The target is a BON domain-containing protein from Planctomycetota.

Target sequence: MSRRSSLDASRELRELIHGTLARSPHLAGKQLRIEMSEEGIVLKGVVRSYYQKQLAQETVRSIDGVERVRNELEVAWSR

Starting minibinder: SEEEEEALKKAIERALEKIDDALDKMDSGNKRLFKKSFDILKRQDEDPDFSQEKLAEELEELLEEVEEAKANQ

A model of the two together, with the target as the first chain:
Amino acid sequence: MSRRSSLDASRELRELIHGTLARSPHLAGKQLRIEMSEEGIVLKGVVRSYYQKQLAQETVRSIDGVERVRNELEVAWSR
Amino acid sequence: SEEEEEALKKAIERALEKIDDALDKMDSGNKRLFKKSFDILKRQDEDPDFSQEKLAEELEELLEEVEEAKANQ
């Protein structure tokens, strides 16, 4: 049984979030970053559309243990 | 122009932030308005003729609807 610490819990949650995002068809292959802050989870990176931006936010919000999500994803307009 | 594109981007982002904030302060189970937001964004993502200007217009209309629903709850 591994030792539990706040750093281990944060790493495990970060890994869970990344795994969940990777399984989403519209978000697969994107370089998304997750930062933990006292206010919650901050999403950073670049996406192709506002749909992807909103989808990433709601996907993360649906994860147990995530209370607050601040969406700092940038939309690269490149049609 | 580049200035017009940046203004549209900022308008879209402001509208989305206000919609998100308003929905968060409502019952998070307000599925109709939440789904409507997603449907607008998904349509724009799937339709190359759905312009950024039209997106801004539809999001501003949705924001008005969300704010009215929030005021009435």

All structures and binding changes described here come from computation, and none has been measured.

## Variant 1: L41Q

Does L41Q reduce the binder's affinity for the target?

Prediction: Yes, sharply. In the starting design, our baseline for now, Leu41 on helix 2 nestles against the target's Tyr50, Tyr51 and Gln54. With glutamine there, no reliable bound arrangement emerges. A polar amide probably suits this aromatic patch poorly.

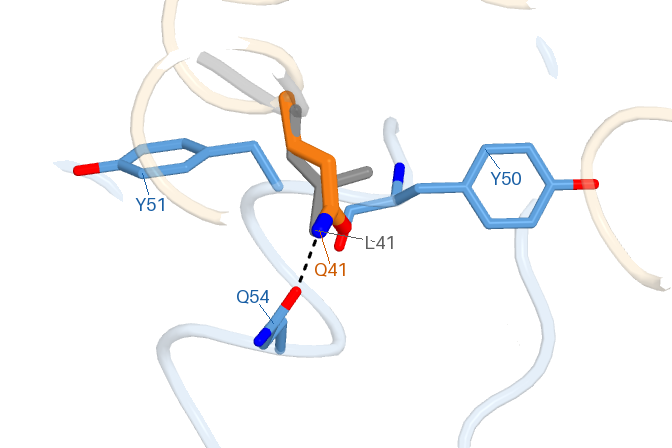
L41Q beside target Tyr50, Tyr51 and Gln54, with the old side chain gray, the new one orange and target residues blue. Each close-up shows one of several predicted models, with close polar atoms joined by dashes; the text follows the consensus of the predictions, so the two can differ.

## Variant 2: D20Q

Is complex formation favoured or disfavoured by D20Q?

Prediction: Neither, so the baseline stays. Asp20 on helix 1 hydrogen-bonds to the target's Gln57 and forms a salt bridge with Arg61, but lies near the like-charged Glu58. Glutamine trades all this for a hydrogen bond to target Gln54, while the binder's Asp24 takes over Arg61. The gains and losses may cancel.

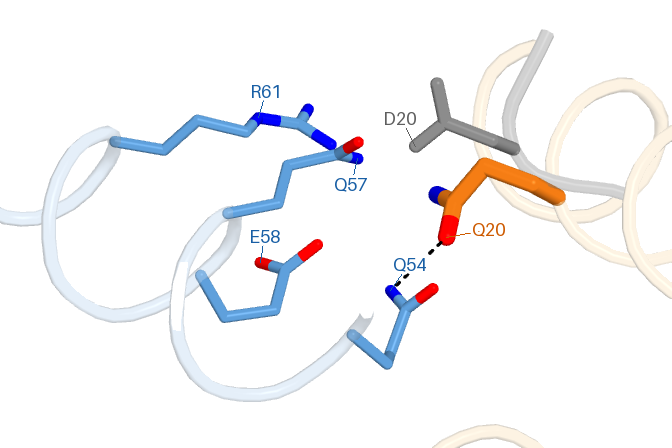
D20Q with target Gln54, Gln57, Glu58 and Arg61.

## Variant 3: F34K

Does F34K raise, lower or preserve binding?

Prediction: It raises it. Phe34 on helix 2 rests against the target's Glu58. Lysine keeps that contact and adds a salt bridge, its long chain and positive tip apparently suiting an acidic neighbour better than a ring does. The binder's Leu16 also gains contact with target Gln54. This variant becomes the baseline.

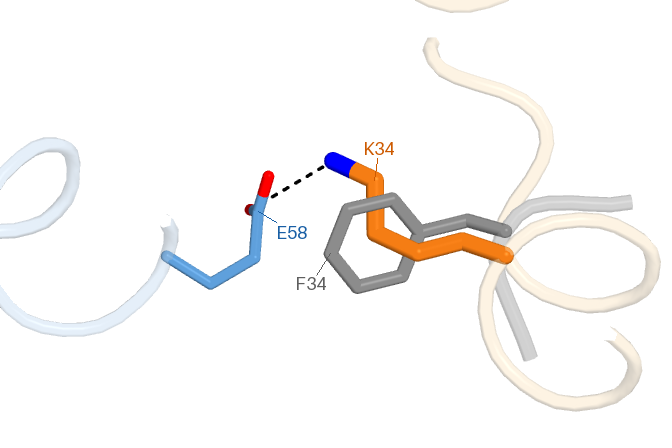
F34K with target Glu58.

## Variant 4: I12V/L16Q

Does the I12V/L16Q variant hold the target more tightly?

Prediction: Seemingly not; its grip loosens. Both original helix 1 residues lean on the target's Tyr50. Val12 still does, but Gln16 only hydrogen-bonds to target Gln54, and the binder's Leu55 loses Tyr50 too. Thinner nonpolar cover on that ring may be the cost, though neither swap can be singled out. Both are dropped.

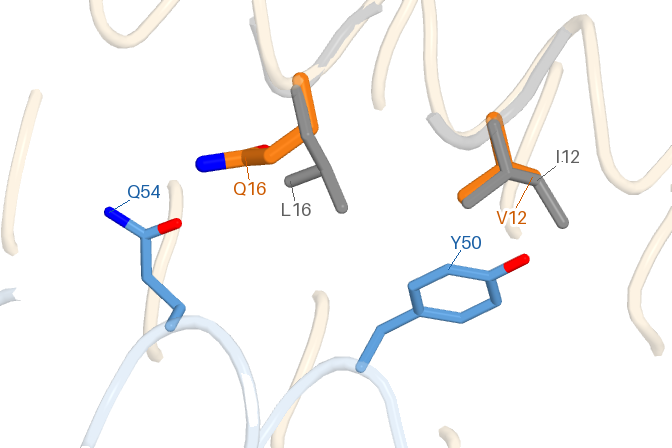
I12V/L16Q with target Tyr50 and Gln54.

## Variant 5: K9F/I12M

What affinity change is expected for K9F/I12M?

Prediction: A large decrease. In the baseline, Lys9 on helix 1 forms a salt bridge with the target's Glu74, and Ile12 touches Tyr50. Phenylalanine cannot pair charges, and methionine is more flexible than isoleucine, but the variant yields no dependable complex from which to tell what matters. Neither swap is kept.

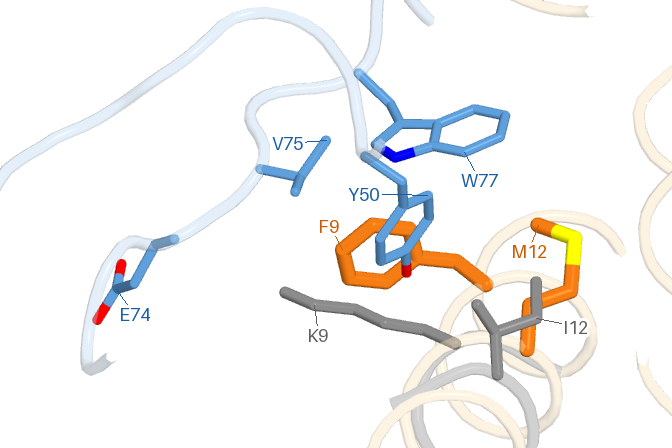
K9F/I12M with target Tyr50, Glu74, Val75 and Trp77.

## Variant 6: F38H

Would you regret ordering F38H, as far as binding goes?

Prediction: Probably; binding gets much worse. Phe38 on helix 2 spans the target's Tyr51, Gln54, Leu55 and Glu58. Histidine reaches only Tyr51, albeit with a hydrogen bond, and the binder shifts position. The smaller, more polar ring seems unable to fill the site, so Phe38 stays.

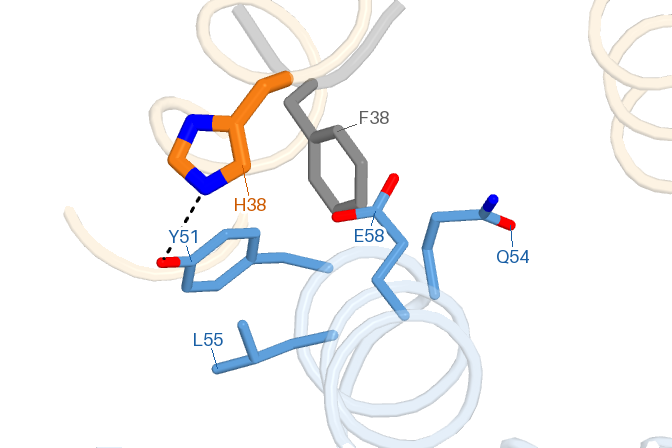
F38H with target Tyr51, Gln54, Leu55 and Glu58.

## Variant 7: D20L

Does D20L reduce affinity for the target?

Prediction: Yes, it reduces it. Leucine lies against the target's Lys53, Gln54 and Gln57, with a backbone hydrogen bond to the last, but gives up aspartate's salt bridge to Arg61. The binder moves, and its Asp24 picks up Arg61. Since glutamine was tolerated earlier, lost polarity is a likelier cause than lost charge. Asp20 remains.

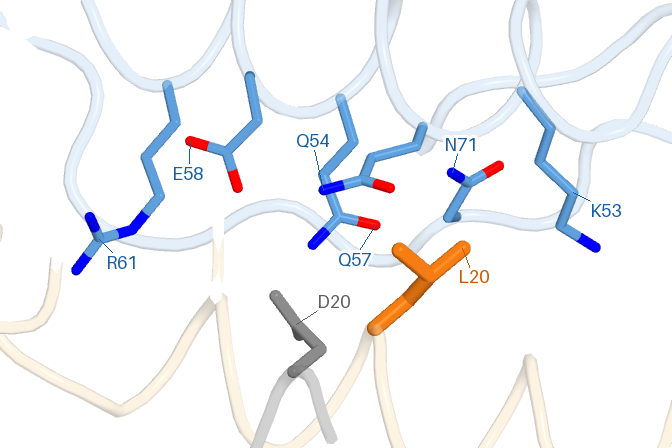
D20L with target Lys53, Gln54, Gln57, Glu58 and Arg61.

## Variant 8: K9W

Does K9W favour or disfavour complex formation?

Prediction: It strongly disfavours it. Tryptophan exchanges lysine's salt bridge to target Glu74 for contacts with Tyr50 and Trp77. Meanwhile, the binder's Asn-sized and larger neighbours are affected: Gln52 loses Trp77 and Leu55 loses Tyr50. The bulky ring may displace helix 3 from those target residues, and the swap is discarded.

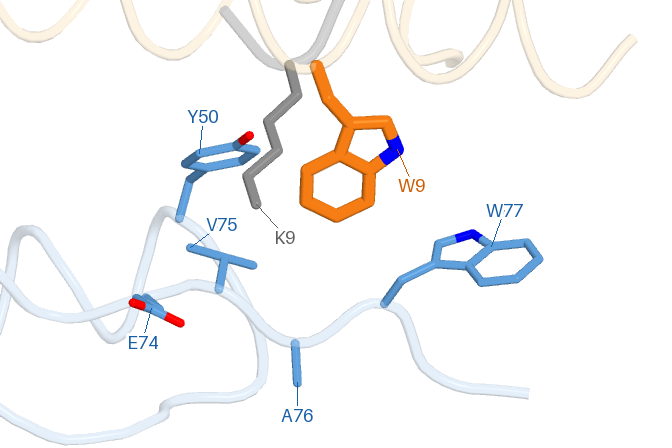
K9W with target Tyr50, Glu74 and Trp77.

## Variant 9: I12A/L16Y

Will I12A/L16Y raise, lower or preserve binding?

Prediction: It lowers it greatly. Alanine loses isoleucine's hold on the target's Tyr50. Tyr16 keeps leucine's partners, Tyr50 and Gln54, while adding contact with Lys53 and a hydrogen bond to Gln54. A gap at position 12, crowding at 16, or both could be responsible. The baseline is unchanged.

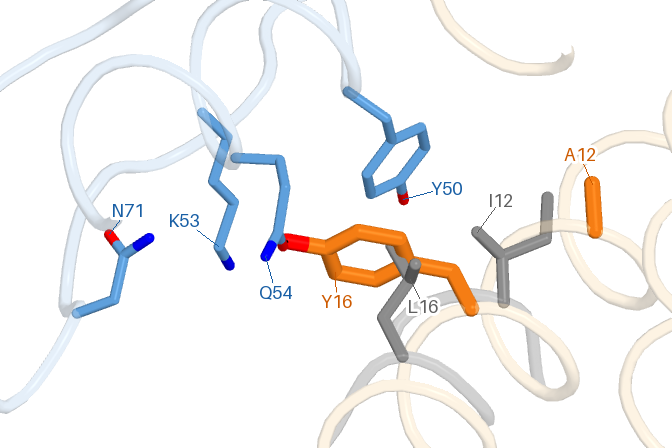
I12A/L16Y with target Tyr50, Lys53 and Gln54.

## Variant 10: I12W/D20E

Does I12W/D20E tighten the binder's hold?

Prediction: Apparently not; the hold weakens. Trp12 still meets the target's Tyr50, but the binder's Leu55 no longer does. Glu20 keeps aspartate's charge yet rests on target Gln54 instead of bonding to Gln57 and Arg61, perhaps because of its extra length. Either swap could contribute, and both are set aside.

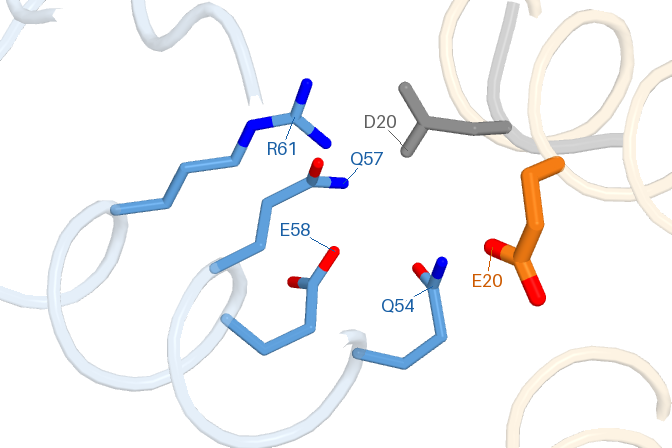
D20E with target Gln54, Gln57, Glu58 and Arg61.

## Variant 11: L16V/L41M

How is affinity expected to change with L16V/L41M?

Prediction: It decreases. The shorter Val16 retains the target's Gln54 but loses Tyr50, while Met41 keeps all of leucine's partners: Tyr50, Tyr51 and Gln54. The lost contact casts suspicion on valine, but methionine may also fit less well. Both leucines stay.

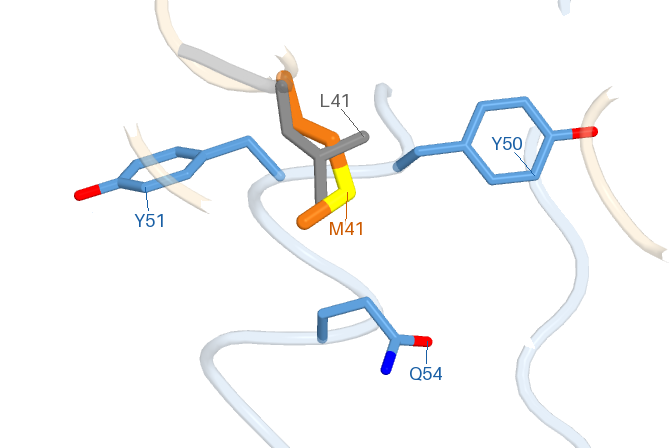
L41M with target Tyr50, Tyr51 and Gln54.

## Variant 12: Q44D

Is Q44D a swap you would regret for binding?

Prediction: Not really; binding is about the same. Gln44 on helix 2 lies against the target's Trp77, whereas the shorter aspartate only grazes Tyr50. The binder's Lys9 gains contact with Trp77, which may compensate. With no clear benefit, the swap is not adopted.

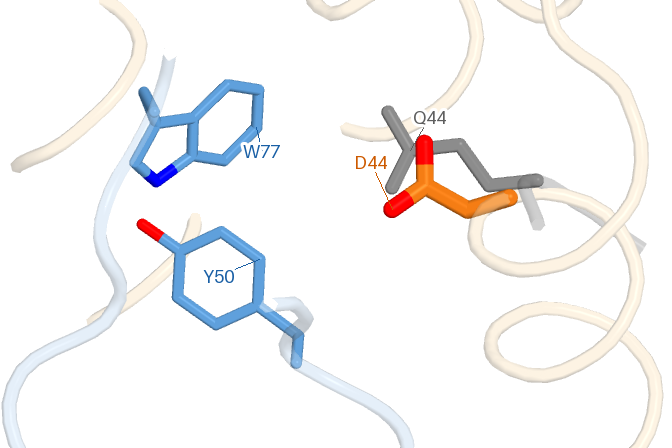
Q44D with target Tyr50 and Trp77.

## Variant 13: I12Y

Does I12Y weaken affinity for the target?

Prediction: Yes, greatly. Tyrosine keeps isoleucine's contact with target Tyr50 and also reaches Trp77. However, the binder's Leu16 loses target Gln54 and its Leu55 loses Tyr50, as in the variant carrying Trp12. A large ring here seems to disturb the surrounding fit, so Ile12 is retained.

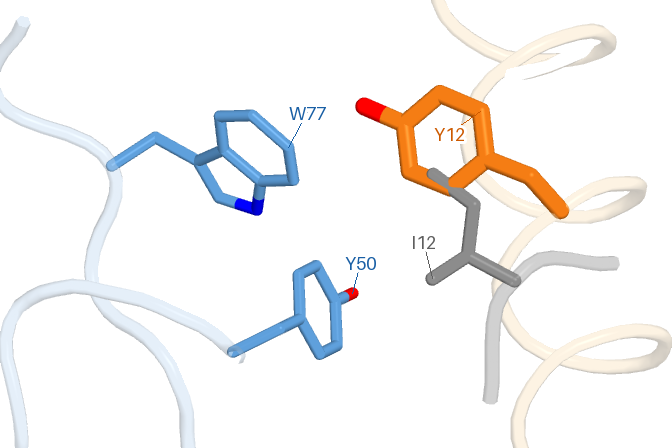
I12Y with target Tyr50 and Trp77.

## Variant 14: K42W

Is the complex favoured or disfavoured by K42W?

Prediction: Neither; formation is essentially unaffected. Lys42 on helix 2 touches the target's Tyr51, and tryptophan does the same while extending to His26 in a loop. This position appears to have room for bulk without rewarding it. The baseline keeps lysine.

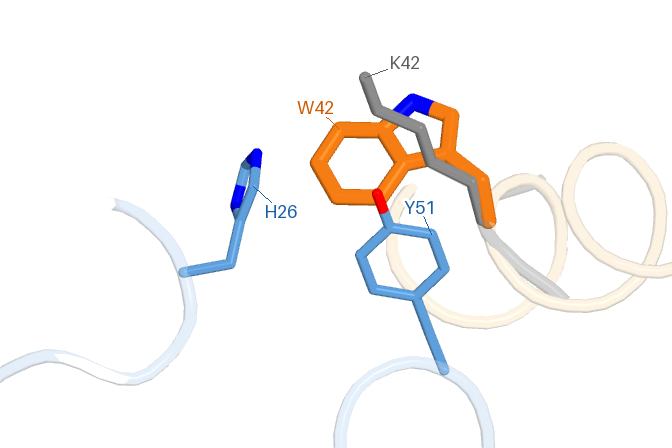
K42W with target His26 and Tyr51.

## Variant 15: F38H/D45G

Does F38H/D45G raise, lower or preserve binding?

Prediction: It lowers it steeply. Of phenylalanine's partners, His38 now keeps only target Glu58, hydrogen-bonding to it, while the binder's Lys34 loses its salt bridge there. Gly45 gives up aspartate's light contact with target Ser49 and Tyr51. F38H alone already brought a large predicted loss, so glycine's share is unclear. Neither carries forward.

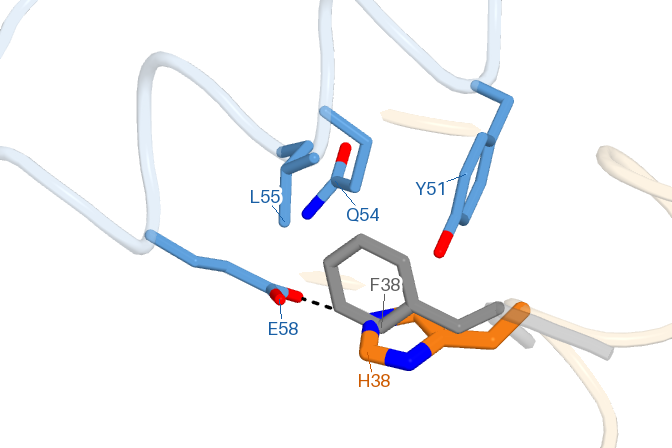
F38H with target Tyr51, Gln54, Leu55 and Glu58.

## Variant 16: F38Y

Does the F38Y variant grip the target more firmly?

Prediction: Seemingly not; its grip slackens. Tyrosine keeps the target's Tyr51 and Gln54 and hydrogen-bonds to the Gln54 backbone, but loses Leu55 and Glu58. The added hydroxyl may pull the ring out of place. As with histidine, a hydrogen bond seems a poor trade for broad packing, and Phe38 stays.

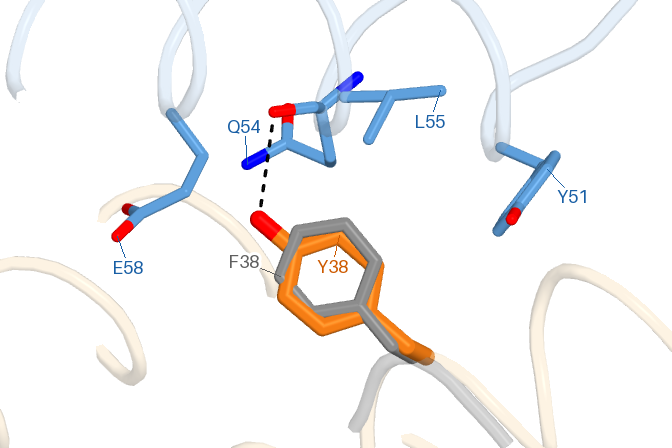
F38Y with target Tyr51, Gln54, Leu55 and Glu58.

## Variant 17: S37L/Q52N

What is the expected effect of S37L/Q52N on affinity?

Prediction: An increase. Position 37 on helix 2 makes no lasting target contact as serine or leucine. On helix 3, Asn52 touches the target's Trp77 just as glutamine did, and the binder's Leu8 and Lys9 now join it. Leucine may steady the helix, or the shorter asparagine may make room around Trp77, but their effects cannot be separated. Both enter the baseline.

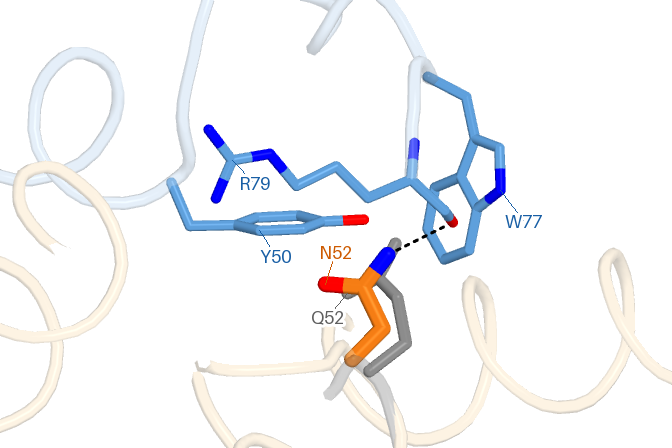
Q52N with target Tyr50, Trp77 and Arg79.

## Variant 18: L16F

Would ordering L16F be a cause for regret, binding-wise?

Prediction: Probably; binding falls sharply. Phenylalanine adds the target's Lys53 to leucine's partners, Tyr50 and Gln54. Yet the binder's Leu8 loses target Trp77, and its Asp20 loses the salt bridge to Arg61. The larger ring may nudge helix 1 out of place, so Leu16 is kept.

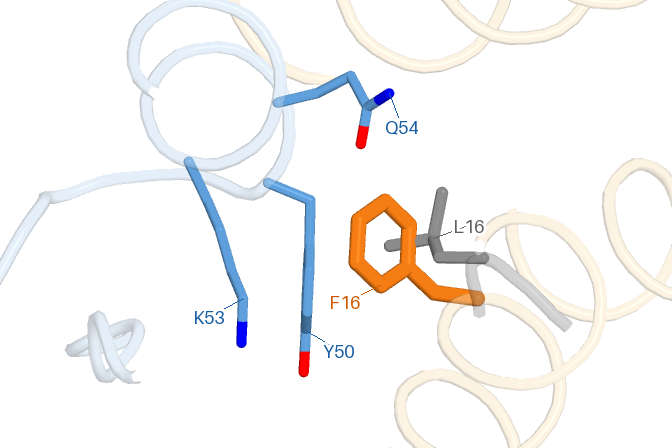
L16F with target Tyr50, Lys53 and Gln54.

## What this target wants

The best design overall carries F34K/S37L/Q52N and is predicted to bind far better than the starting one.

Final sequence: SEEEEEALKKAIERALEKIDDALDKMDSGNKRLKKKLFDILKRQDEDPDFSNEKLAEELEELLEEVEEAKANQ

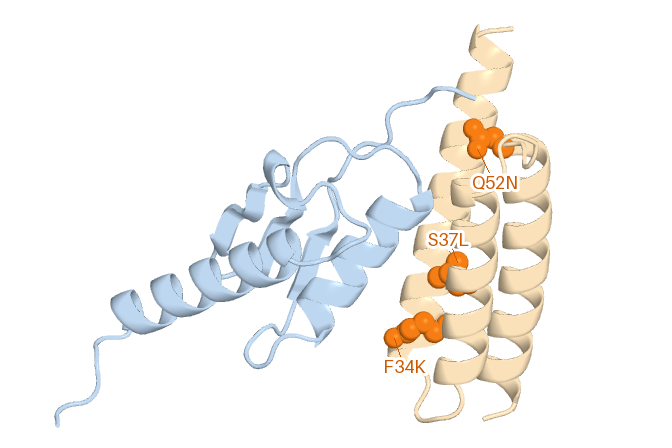
The final complex, with the target pale blue, the binder pale orange and side chains that differ from the start as orange spheres.

The predictions favour a closely fitted nonpolar core on the binder. Phe38 and Leu41 cover the target's Tyr51 and Gln54, while Ile12, Leu16, Leu41 and Leu55 surround Tyr50. Position 38 does best with a ring free of polar groups, and positions 12, 16 and 41 with medium-sized aliphatic side chains.

Around that core, they favour a positive side chain at binder position 34 for target Glu58, and a polar one at 20, near target Gln57 and Arg61. The Leu37 and Asn52 pair is worth keeping together, as it brings the binder's Leu8 and Lys9 onto target Trp77. Binder positions 42 and 44 each tolerate the one swap tried.

The predictions argue against aromatic rings at binder positions 9, 12 and 16, polar replacements at 38 and 41, and leucine at 20. A new contact seems to be worth little when it costs the neighbouring residues theirs.